# Reviewing a minibinder against an ascorbate-specific EIIA protein

The binder covers a surface where loops rich in hydrophobic residues lie beside a helical stretch bearing methionines, with charged side chains around the rim. This surface belongs to the ascorbate-specific PTS system EIIA component from Bacillota. Every structure and outcome here comes from computer prediction, not from an assay.

Target sequence: MILDMLKKENVQILDHVDDWKEAITVSLRSLEEQGYVTPDYAKGIIDITNEMGPYYVLTDDVALIHGRPETGVLKKQLAVTVLRKPIKFSEDGKPVRLLVALAATDSESHMSVIQTLAQLFMDEEALKELIQAETAEDVYEYLLVSLYHS

Starting binder, 90 residues: MDPEEFREIMENGSPEEIAEALEEAFEEGEEQFDALMEYLEENPVVDFDIEKMVAVKKMAARLEKRTGEPDLVRRALLFVLSVAFRVRAR

The predicted pose of the binder on its target:
Amino acid sequence: MILDMLKKENVQILDHVDDWKEAITVSLRSLEEQGYVTPDYAKGIIDITNEMGPYYVLTDDVALIHGRPETGVLKKQLAVTVLRKPIKFSEDGKPVRLLVALAATDSESHMSVIQTLAQLFMDEEALKELIQAETAEDVYEYLLVSLYHS
Amino acid sequence: MDPEEFREIMENGSPEEIAEALEEAFEEGEEQFDALMEYLEENPVVDFDIEKMVAVKKMAARLEKRTGEPDLVRRALLFVLSVAFRVRAR
């Protein structure tokens, strides 16, 4: 269930990041520290970005930070980072404020999570509420409500 | 396009073939595209990956510029995301 993949300590609000590499790094830091992914996971995502571009930038404001499962995912988990100042992942790219990091070991066990996230990301009002939340606890609680009712 | 043929391409096609099928579906109109998407929700596919996302994103960006239709990149990527993490065959 998605509730098993989202913990309050993996939700954060940051003022800004210096660049897109830092955005990937900070979005995965708590997952690395807690043993859900190895450092190779973030490195792999950066390598793919350099080769193919920022595939994980889905729309204005939203990136679903994810890589290949074999590149360092140990256990499934989500982490969420809201940036007060948006970041671009390319010069002509859209600004991003919401980074949802996904550590997934296989597709089937996480299908409902992925479909729920896609529905959430299509909901512009929900995204606005997440981006404008005042505290990480508010972000976490809003995510629980939005994802439970999806 | 025929929904079963579309599903076959989504499941078994190369990144380029999938992008072309999605482009054709978009060009057939929003109602027809939505119907194909509903068909896939009821008849899910497997084995979507990053290369397929990249191909679809490039197609959607090109189509959005050519037609001026809003949100095509977002819709295409969110569709791919909803199928891209489905179960891989062992």

The binder starts with two helices at the interface. From helix 4, Ile50, Glu51, Met53, Val54 and Lys57 meet the target between Ile48 and Arg68. From helix 5, Leu77, Leu78, Leu81 and Phe85 together cover target Leu58, Ile114, Ala118 and Met122. All edits are to the binder, and each mutant is built on and compared with the current lead, initially this starting design.

## 1. Positions 74, 77, 81 and 82

The combination p.Arg74His/p.Leu77Asn/p.Leu81Met/p.Ser82Asp is likely a wash. On helix 5, His74 gives up the arginine's contact with target Thr59, Asn77 still meets target Leu58, and Asp82 has no stable partner. Met81 trades target Ile114 for Thr59, Ala118 and Met122. The binder shifts, and Lys57 loses its hydrogen bond to the backbone of target Pro54. Gains and losses may cancel, and the starting design stays.

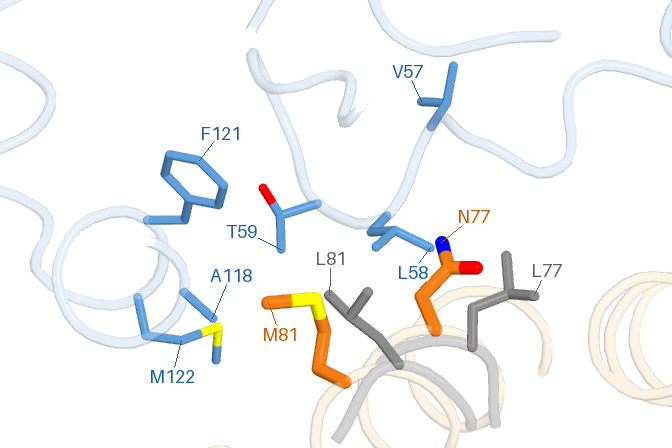
Edits p.Leu81Met/p.Leu77Asn near target Leu58, Thr59, Ala118 and Met122, with the old binder laid onto the new pose, old side chains gray, new ones orange and target residues blue. In every panel, a dashed line is a polar contact in that particular model; the text goes by what most predictions agree on, which may be fewer bonds.

## 2. Positions 27 and 79

Following p.Glu27Asp/p.Phe79Glu, the complex shows improved binding in the prediction. Position 27, on helix 2, stays off the target, while Glu79, on helix 5, only grazes target Met122. Elsewhere, binder Glu64 gains a salt bridge to target Lys94 and binder Arg74 a hydrogen bond to the backbone of target Phe121, though Phe85 leaves target Ile114. Any benefit seems indirect. This mutant becomes the current lead.

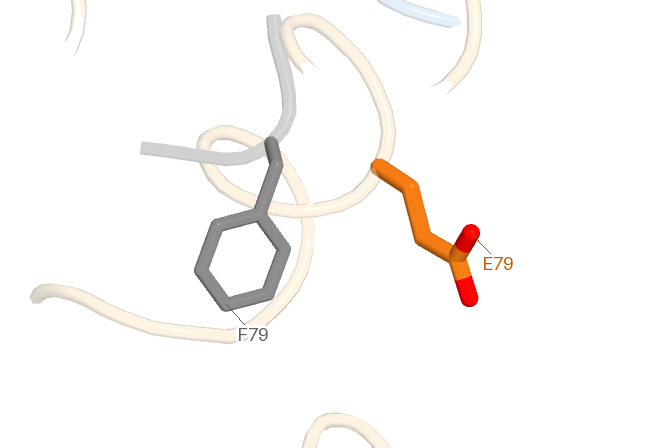
Edit p.Phe79Glu, with no target residue near enough to be drawn.

## 3. Positions 51 and 81

After p.Glu51Trp/p.Leu81Trp, the binder is expected to lose affinity relative to the current lead. Trp81 spreads beyond target Leu58 to Leu64, Ile114, Leu117, Ala118 and Phe121. Trp51, however, loses the glutamate's contact with target Met52 and its salt bridge to target Arg68. The added hydrophobic contact may not repay that loss, or the bulky ring may itself fit poorly.

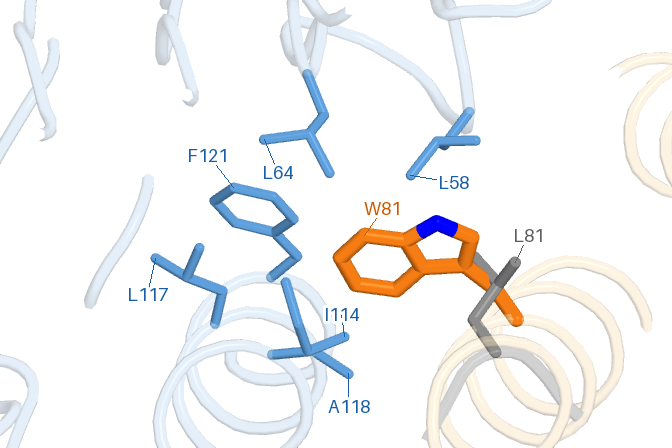
Edit p.Leu81Trp among target Leu58, Leu64, Ile114, Leu117, Ala118 and Phe121.

## 4. Positions 48 and 50

Relative to the current lead, p.Phe48His/p.Ile50Thr makes a poorer predicted binder. In the lead, Phe48, in the loop before helix 4, rests against target His66 and Ile114, and Ile50 nestles among target Ile48, Tyr55, Gly67 and Arg68. Both replacements are smaller and more polar, which plausibly weakens this packing. The mutant cannot be placed reliably, so its contacts are unknown.

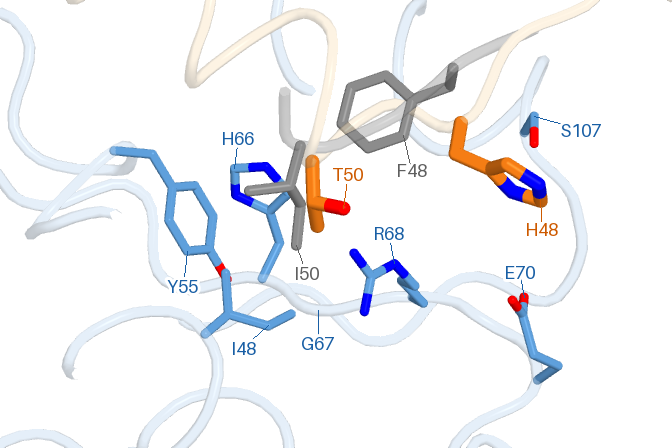
Edits p.Ile50Thr/p.Phe48His near target Ile48, Tyr55, His66, Gly67 and Arg68.

## 5. Positions 50 and 54

The pair p.Ile50Gln/p.Val54Leu is likely a setback. Gln50 keeps target Tyr55 and hydrogen-bonds to the backbone of Gly67, but lets go of Ile48 and Arg68. Leu54 adds target Tyr55 to its contact with Met52, while binder Arg74 loses target Thr59 and Phe121. A hydrogen bond may be a poor exchange for isoleucine's fit, although the larger residue at 54 could share the blame.

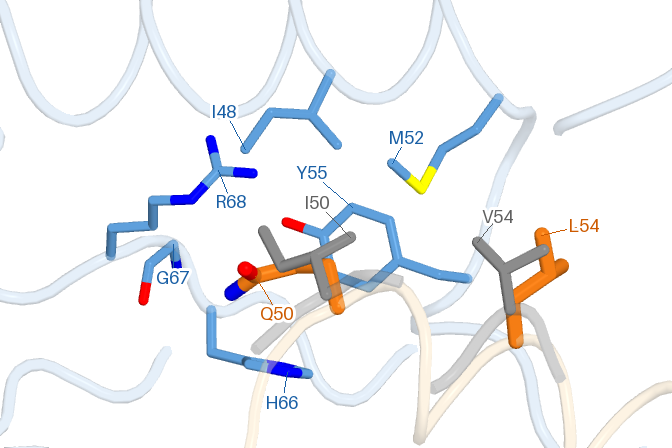
Edits p.Ile50Gln/p.Val54Leu beside target Ile48, Met52, Tyr55 and Gly67.

## 6. Positions 51 and 87

Following p.Glu51Lys/p.Val87Thr, the modelled complex shows severely impaired binding. Lysine puts a positive charge where Glu51 pairs with target Arg68, whereas Val87, in the tail, has no lasting target contact to lose. The charge reversal is the more natural suspect, but no dependable pose emerges to support that reading.

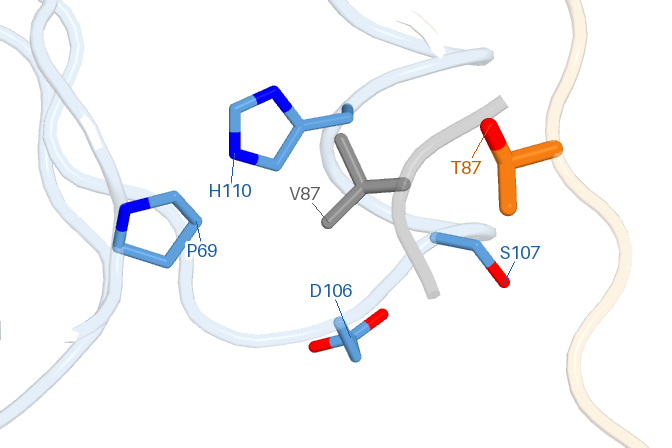
Edit p.Val87Thr laid onto the current lead's pose, near target Pro69, Asp106, Ser107 and His110.

## 7. Positions 51, 85, 87 and 88

After p.Glu51Lys/p.Phe85Glu/p.Val87His/p.Arg88Gln, the binder is predicted to roughly match the current lead in affinity. Lys51 keeps target Met52 but has no bridge to Arg68. The pose shifts, and Glu85 meets target Met111, Ser112 and Gln115, where phenylalanine only brushed Met111. Gln88 reaches target Ser107, Glu108 and Met111, while His87 stays clear. Lysine at 51 can therefore be tolerated, perhaps because these new contacts compensate. The edits are not kept.

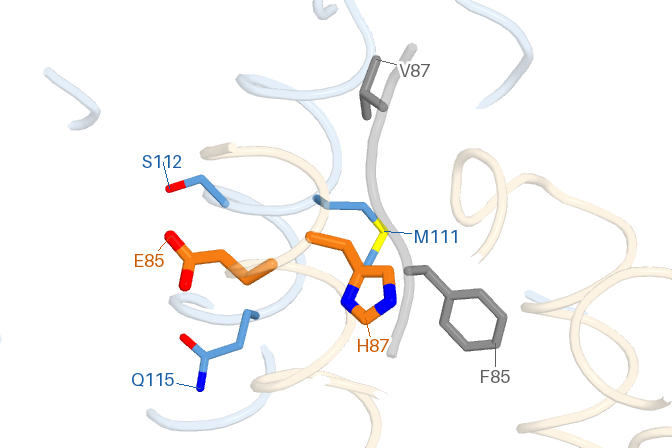
Edits p.Phe85Glu/p.Val87His near target Met111, Ser112 and Gln115, with the old binder laid onto the new pose.

## 8. Positions 57 and 79

Relative to the current lead, p.Lys57Ala/p.Glu79Asn makes a far poorer predicted binder. Lys57, on helix 4, lies along target Pro54 and Tyr55 and hydrogen-bonds to the backbone of target Val57. Alanine has neither that reach nor a side-chain donor. Asn79 removes a charge at the fringe, so position 57 seems the likelier cause, though the mutant's placement is uncertain.

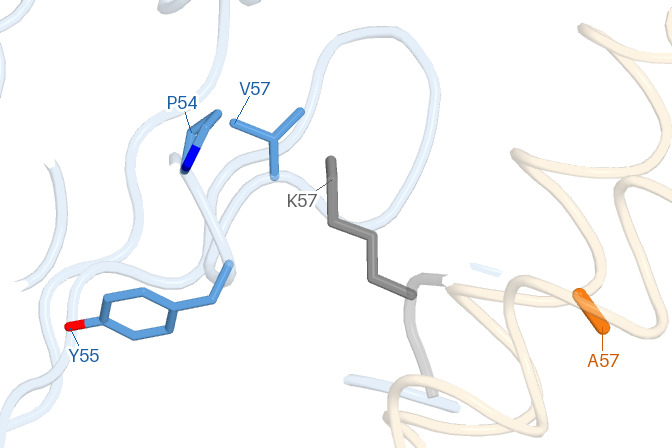
Edit p.Lys57Ala laid onto the current lead's pose, beside target Pro54, Tyr55 and Val57.

## 9. Positions 51 and 57

The pair p.Glu51Phe/p.Lys57Trp is likely a major setback. Aromatic rings replace two charged helix 4 residues, one bridging to target Arg68 and the other bonded to the backbone of target Val57. Phenylalanine cannot form a salt bridge, and rigid tryptophan is unlikely to mimic lysine. No trustworthy pose results, and either edit could be responsible.

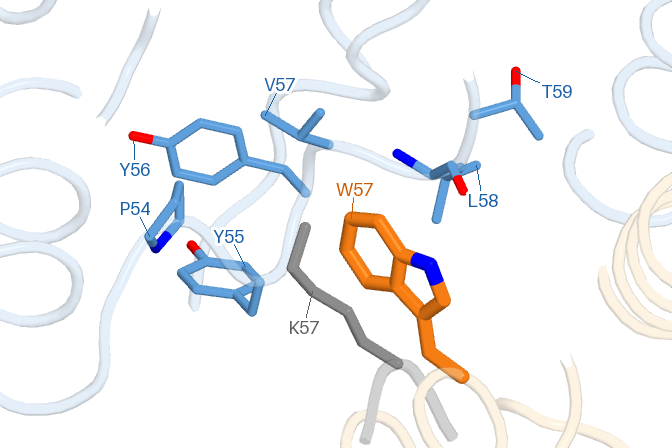
Edit p.Lys57Trp laid onto the current lead's pose, beside the target stretch from Pro54 to Thr59.

## 10. Positions 57 and 79

Following p.Lys57Leu/p.Glu79Gln, computed binding is greatly impaired. Leucine offers hydrocarbon for target Pro54 and Tyr55, but no amine for the backbone of target Val57. The pose is again unresolved. Lysine's polar tip may be what matters, although this mutant, like mutant 8, also neutralizes binder Glu79.

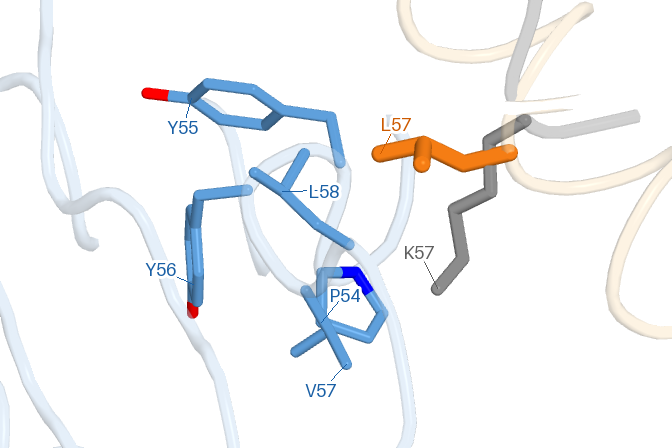
Edit p.Lys57Leu near target Pro54, Tyr55, Val57 and Leu58.

## 11. Positions 61, 71, 82 and 89

After p.Ala61Asp/p.Asp71Arg/p.Ser82Ala/p.Ala89Pro, the binder is expected to gain affinity over the current lead. Arg71, on helix 5, forms a salt bridge with target Glu124, where the aspartate had no stable partner. Ala82 only skims target Gln115 and Gln119, and Asp61 and Pro89 stay off the target. The new charge pairing is the most plausible explanation, though it is not tested alone. All four edits carry forward.

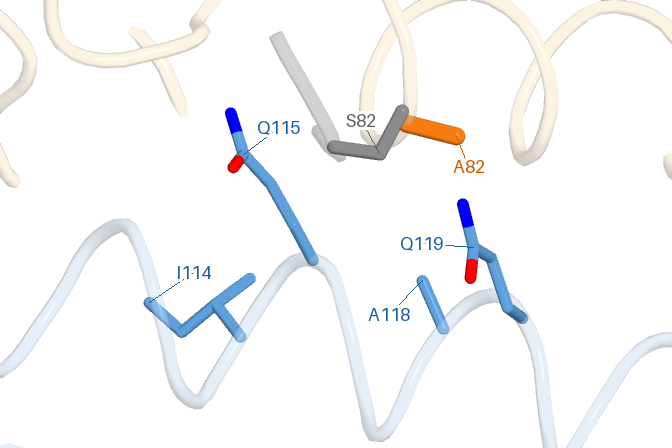
Edit p.Ser82Ala facing target Ile114, Gln115, Ala118 and Gln119.

## 12. Positions 85 and 90

Relative to the current lead, p.Phe85His/p.Arg90Gly makes a better predicted binder. His85 keeps target Met111 and adds Ser112, but drops a backbone hydrogen bond to Gln115. Position 90 is off the target before and after. Binder Asp47 now hydrogen-bonds to target Ser107, Met53 reaches target Met111 and Leu81 reaches target Ile114, while Val87 leaves Met111. A smaller, polar ring may suit this partly polar edge, though Gly90 could contribute. This mutant becomes the current lead.

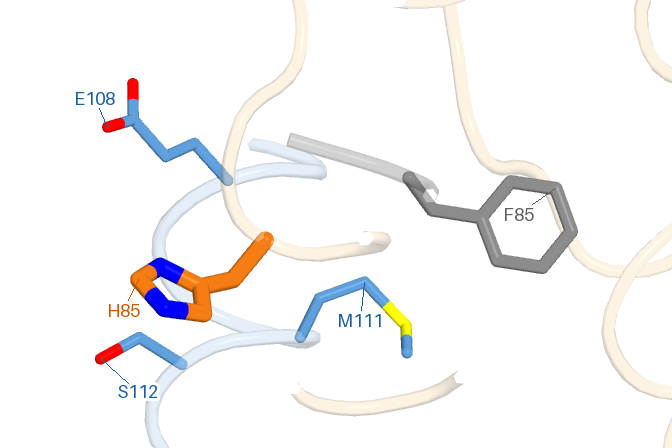
Edit p.Phe85His near target Glu108, Met111 and Ser112, with the old binder laid onto the new pose.

## 13. Positions 47 and 53

The pair p.Asp47Val/p.Met53Leu is likely a wash. Val47 forfeits the loop's hydrogen bond to target Ser107, and Leu53 keeps target Met111 but loses Leu58. Neither lost contact appears essential. The current lead stands.

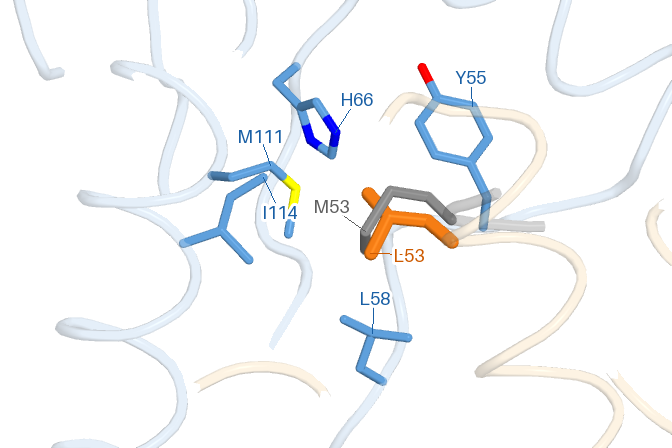
Edit p.Met53Leu among target Tyr55, Leu58, His66, Met111 and Ile114.

## 14. Positions 51 and 77

Following p.Glu51Arg/p.Leu77Ala, the complex is predicted to bind far more weakly. Arg51 loses the bridge to target Arg68 and brings a like charge. Ala77 hardly reaches target Leu58, whereas leucine spans Leu58 and Met122. The binder shifts, with Phe48 and Met53 leaving target Met111. Weakening both helices at once probably accounts for the size of the drop.

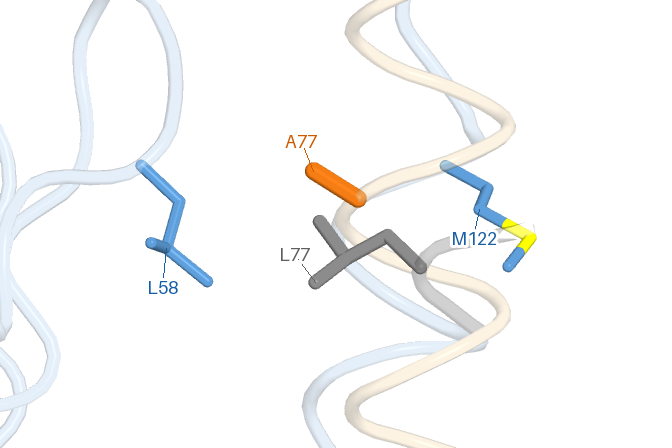
Edit p.Leu77Ala beside target Leu58 and Met122.

## 15. Positions 50, 51, 64 and 82

After p.Ile50Thr/p.Glu51Arg/p.Glu64Val/p.Ala82Gly, the binder shows a large loss in modelled affinity. Thr50 retains only target Tyr55, and the salt bridges to target Arg68 and Lys94 vanish with binder Glu51 and Glu64. Gly82 still grazes target Gln115, but glycine tends to loosen a helix. These costs may add up and cannot be separated here.

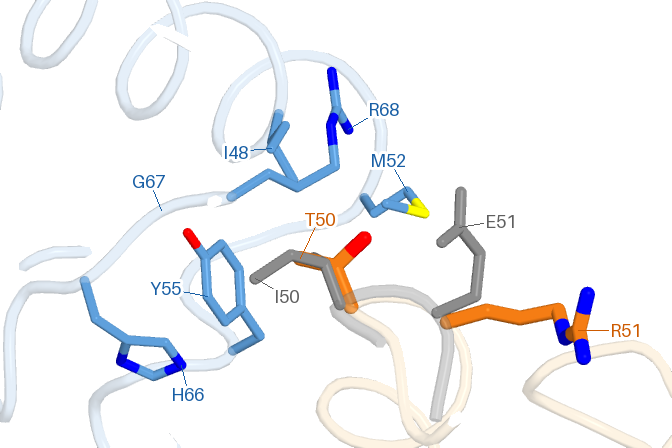
Edits p.Ile50Thr/p.Glu51Arg near target Ile48, Met52, Tyr55 and Arg68.

## 16. Positions 51 and 78

Relative to the current lead, p.Glu51Lys/p.Leu78Phe makes a much poorer predicted binder. Lys51 finds no stable partner in place of target Arg68. Phe78 keeps target Ala118 and Met122 but swaps Gln119 for Thr59. Further along helix 5, Leu81 loses target Ile114 and Gln115, and His85 loses target Ser112. The ring may pry this helix away, with nothing offsetting the missing bridge.

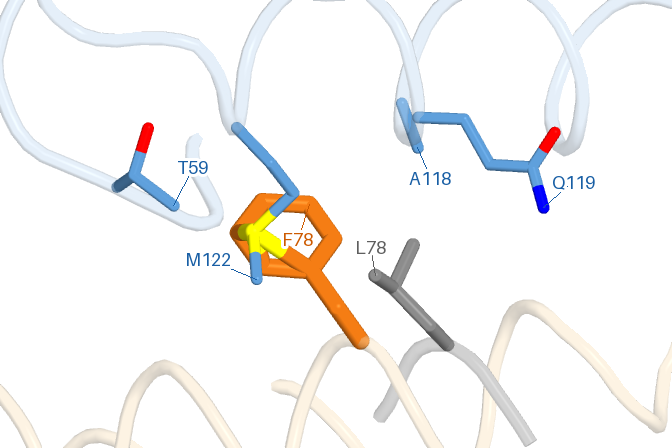
Edit p.Leu78Phe among target Thr59, Ala118, Gln119 and Met122.

## 17. Positions 48 and 87

The pair p.Phe48His/p.Val87Leu is likely a setback. His48 loses the phenylalanine's contact with target Met111, and Leu87 leaves target Glu108 to touch Met111 only lightly. Binder Met53 also withdraws from Met111, and the Asp47 bond to target Ser107 breaks. Together with mutant 4, this suggests that position 48 prefers a hydrophobic ring, though neither mutant isolates it.

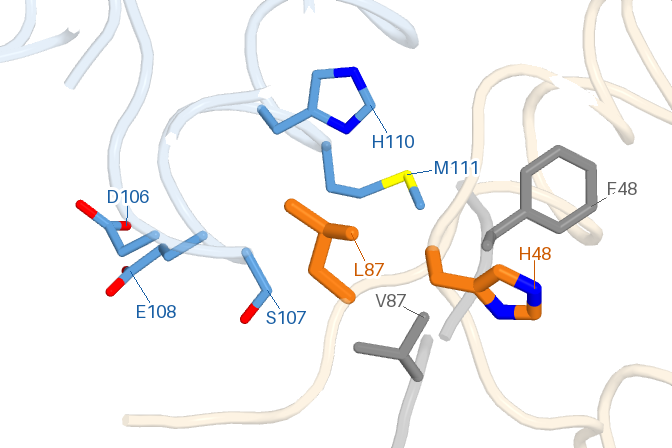
Edits p.Val87Leu/p.Phe48His near target Ser107, Glu108, His110 and Met111.

## 18. Positions 54 and 84

Following p.Val54Met/p.Ala84Leu, predicted binding is sharply impaired. Met54 meets the same target residues as valine, Met52 and Tyr55, while Leu84 makes less contact with target Met111 than alanine does. Binder Asp47, Met53 and Lys57 lose contacts with target Ser107, Met111 and Val57, respectively. Crowding by the larger side chains is plausible, but the contacts do not fully explain so large a drop.

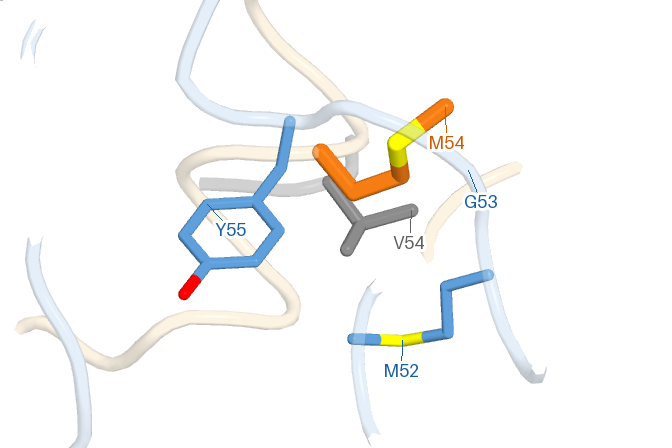
Edit p.Val54Met beside target Met52, Gly53 and Tyr55.

## What this target wants from a binder

The best design is mutant 12, which accumulates p.Glu27Asp/p.Ala61Asp/p.Asp71Arg/p.Phe79Glu/p.Ser82Ala/p.Phe85His/p.Ala89Pro/p.Arg90Gly. It is predicted to bind far better than the start, with a confidently modelled interface.

Final binder: MDPEEFREIMENGSPEEIAEALEEAFDEGEEQFDALMEYLEENPVVDFDIEKMVAVKKMADRLEKRTGEPRLVRRALLEVLAVAHRVRPG

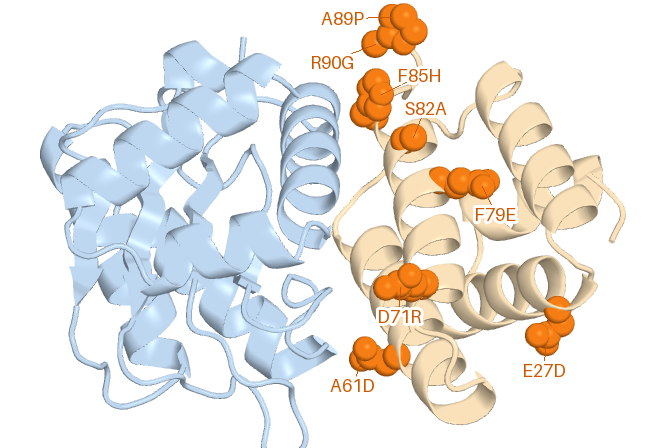
The whole final complex, with the target pale blue, the binder pale orange and side chains that differ from the start shown as orange spheres.

The predictions favor a closely fitted hydrophobic center. On helix 4, that means Ile50 against target Ile48 and Tyr55, and a compact Val54 against target Met52 and Tyr55. On helix 5, leucines at 77, 78 and 81 cover target Leu58, Ile114, Ala118 and Met122. Around target Met111, they favor a hydrophobic ring at binder position 48, methionine or leucine at 53, a small residue at 84 and histidine at 85.

At the rim, they favor complementary charges: binder Glu51 for target Arg68, binder Glu64 for target Lys94, and arginine near target Glu124. Arg71 makes that last bridge when introduced, but Arg74 makes it in the final model. Binder Lys57 supplies both a long chain and a donor to the backbone of target Val57.

The changes to avoid are polar residues at 48 or 50, replacement of Lys57, and extra bulk at 54, 78 or 84. Losing Glu51 is also risky, being tolerated only once, alongside a new pose and new contacts. Since every mutant combines edits, these preferences remain inferences from the predictions.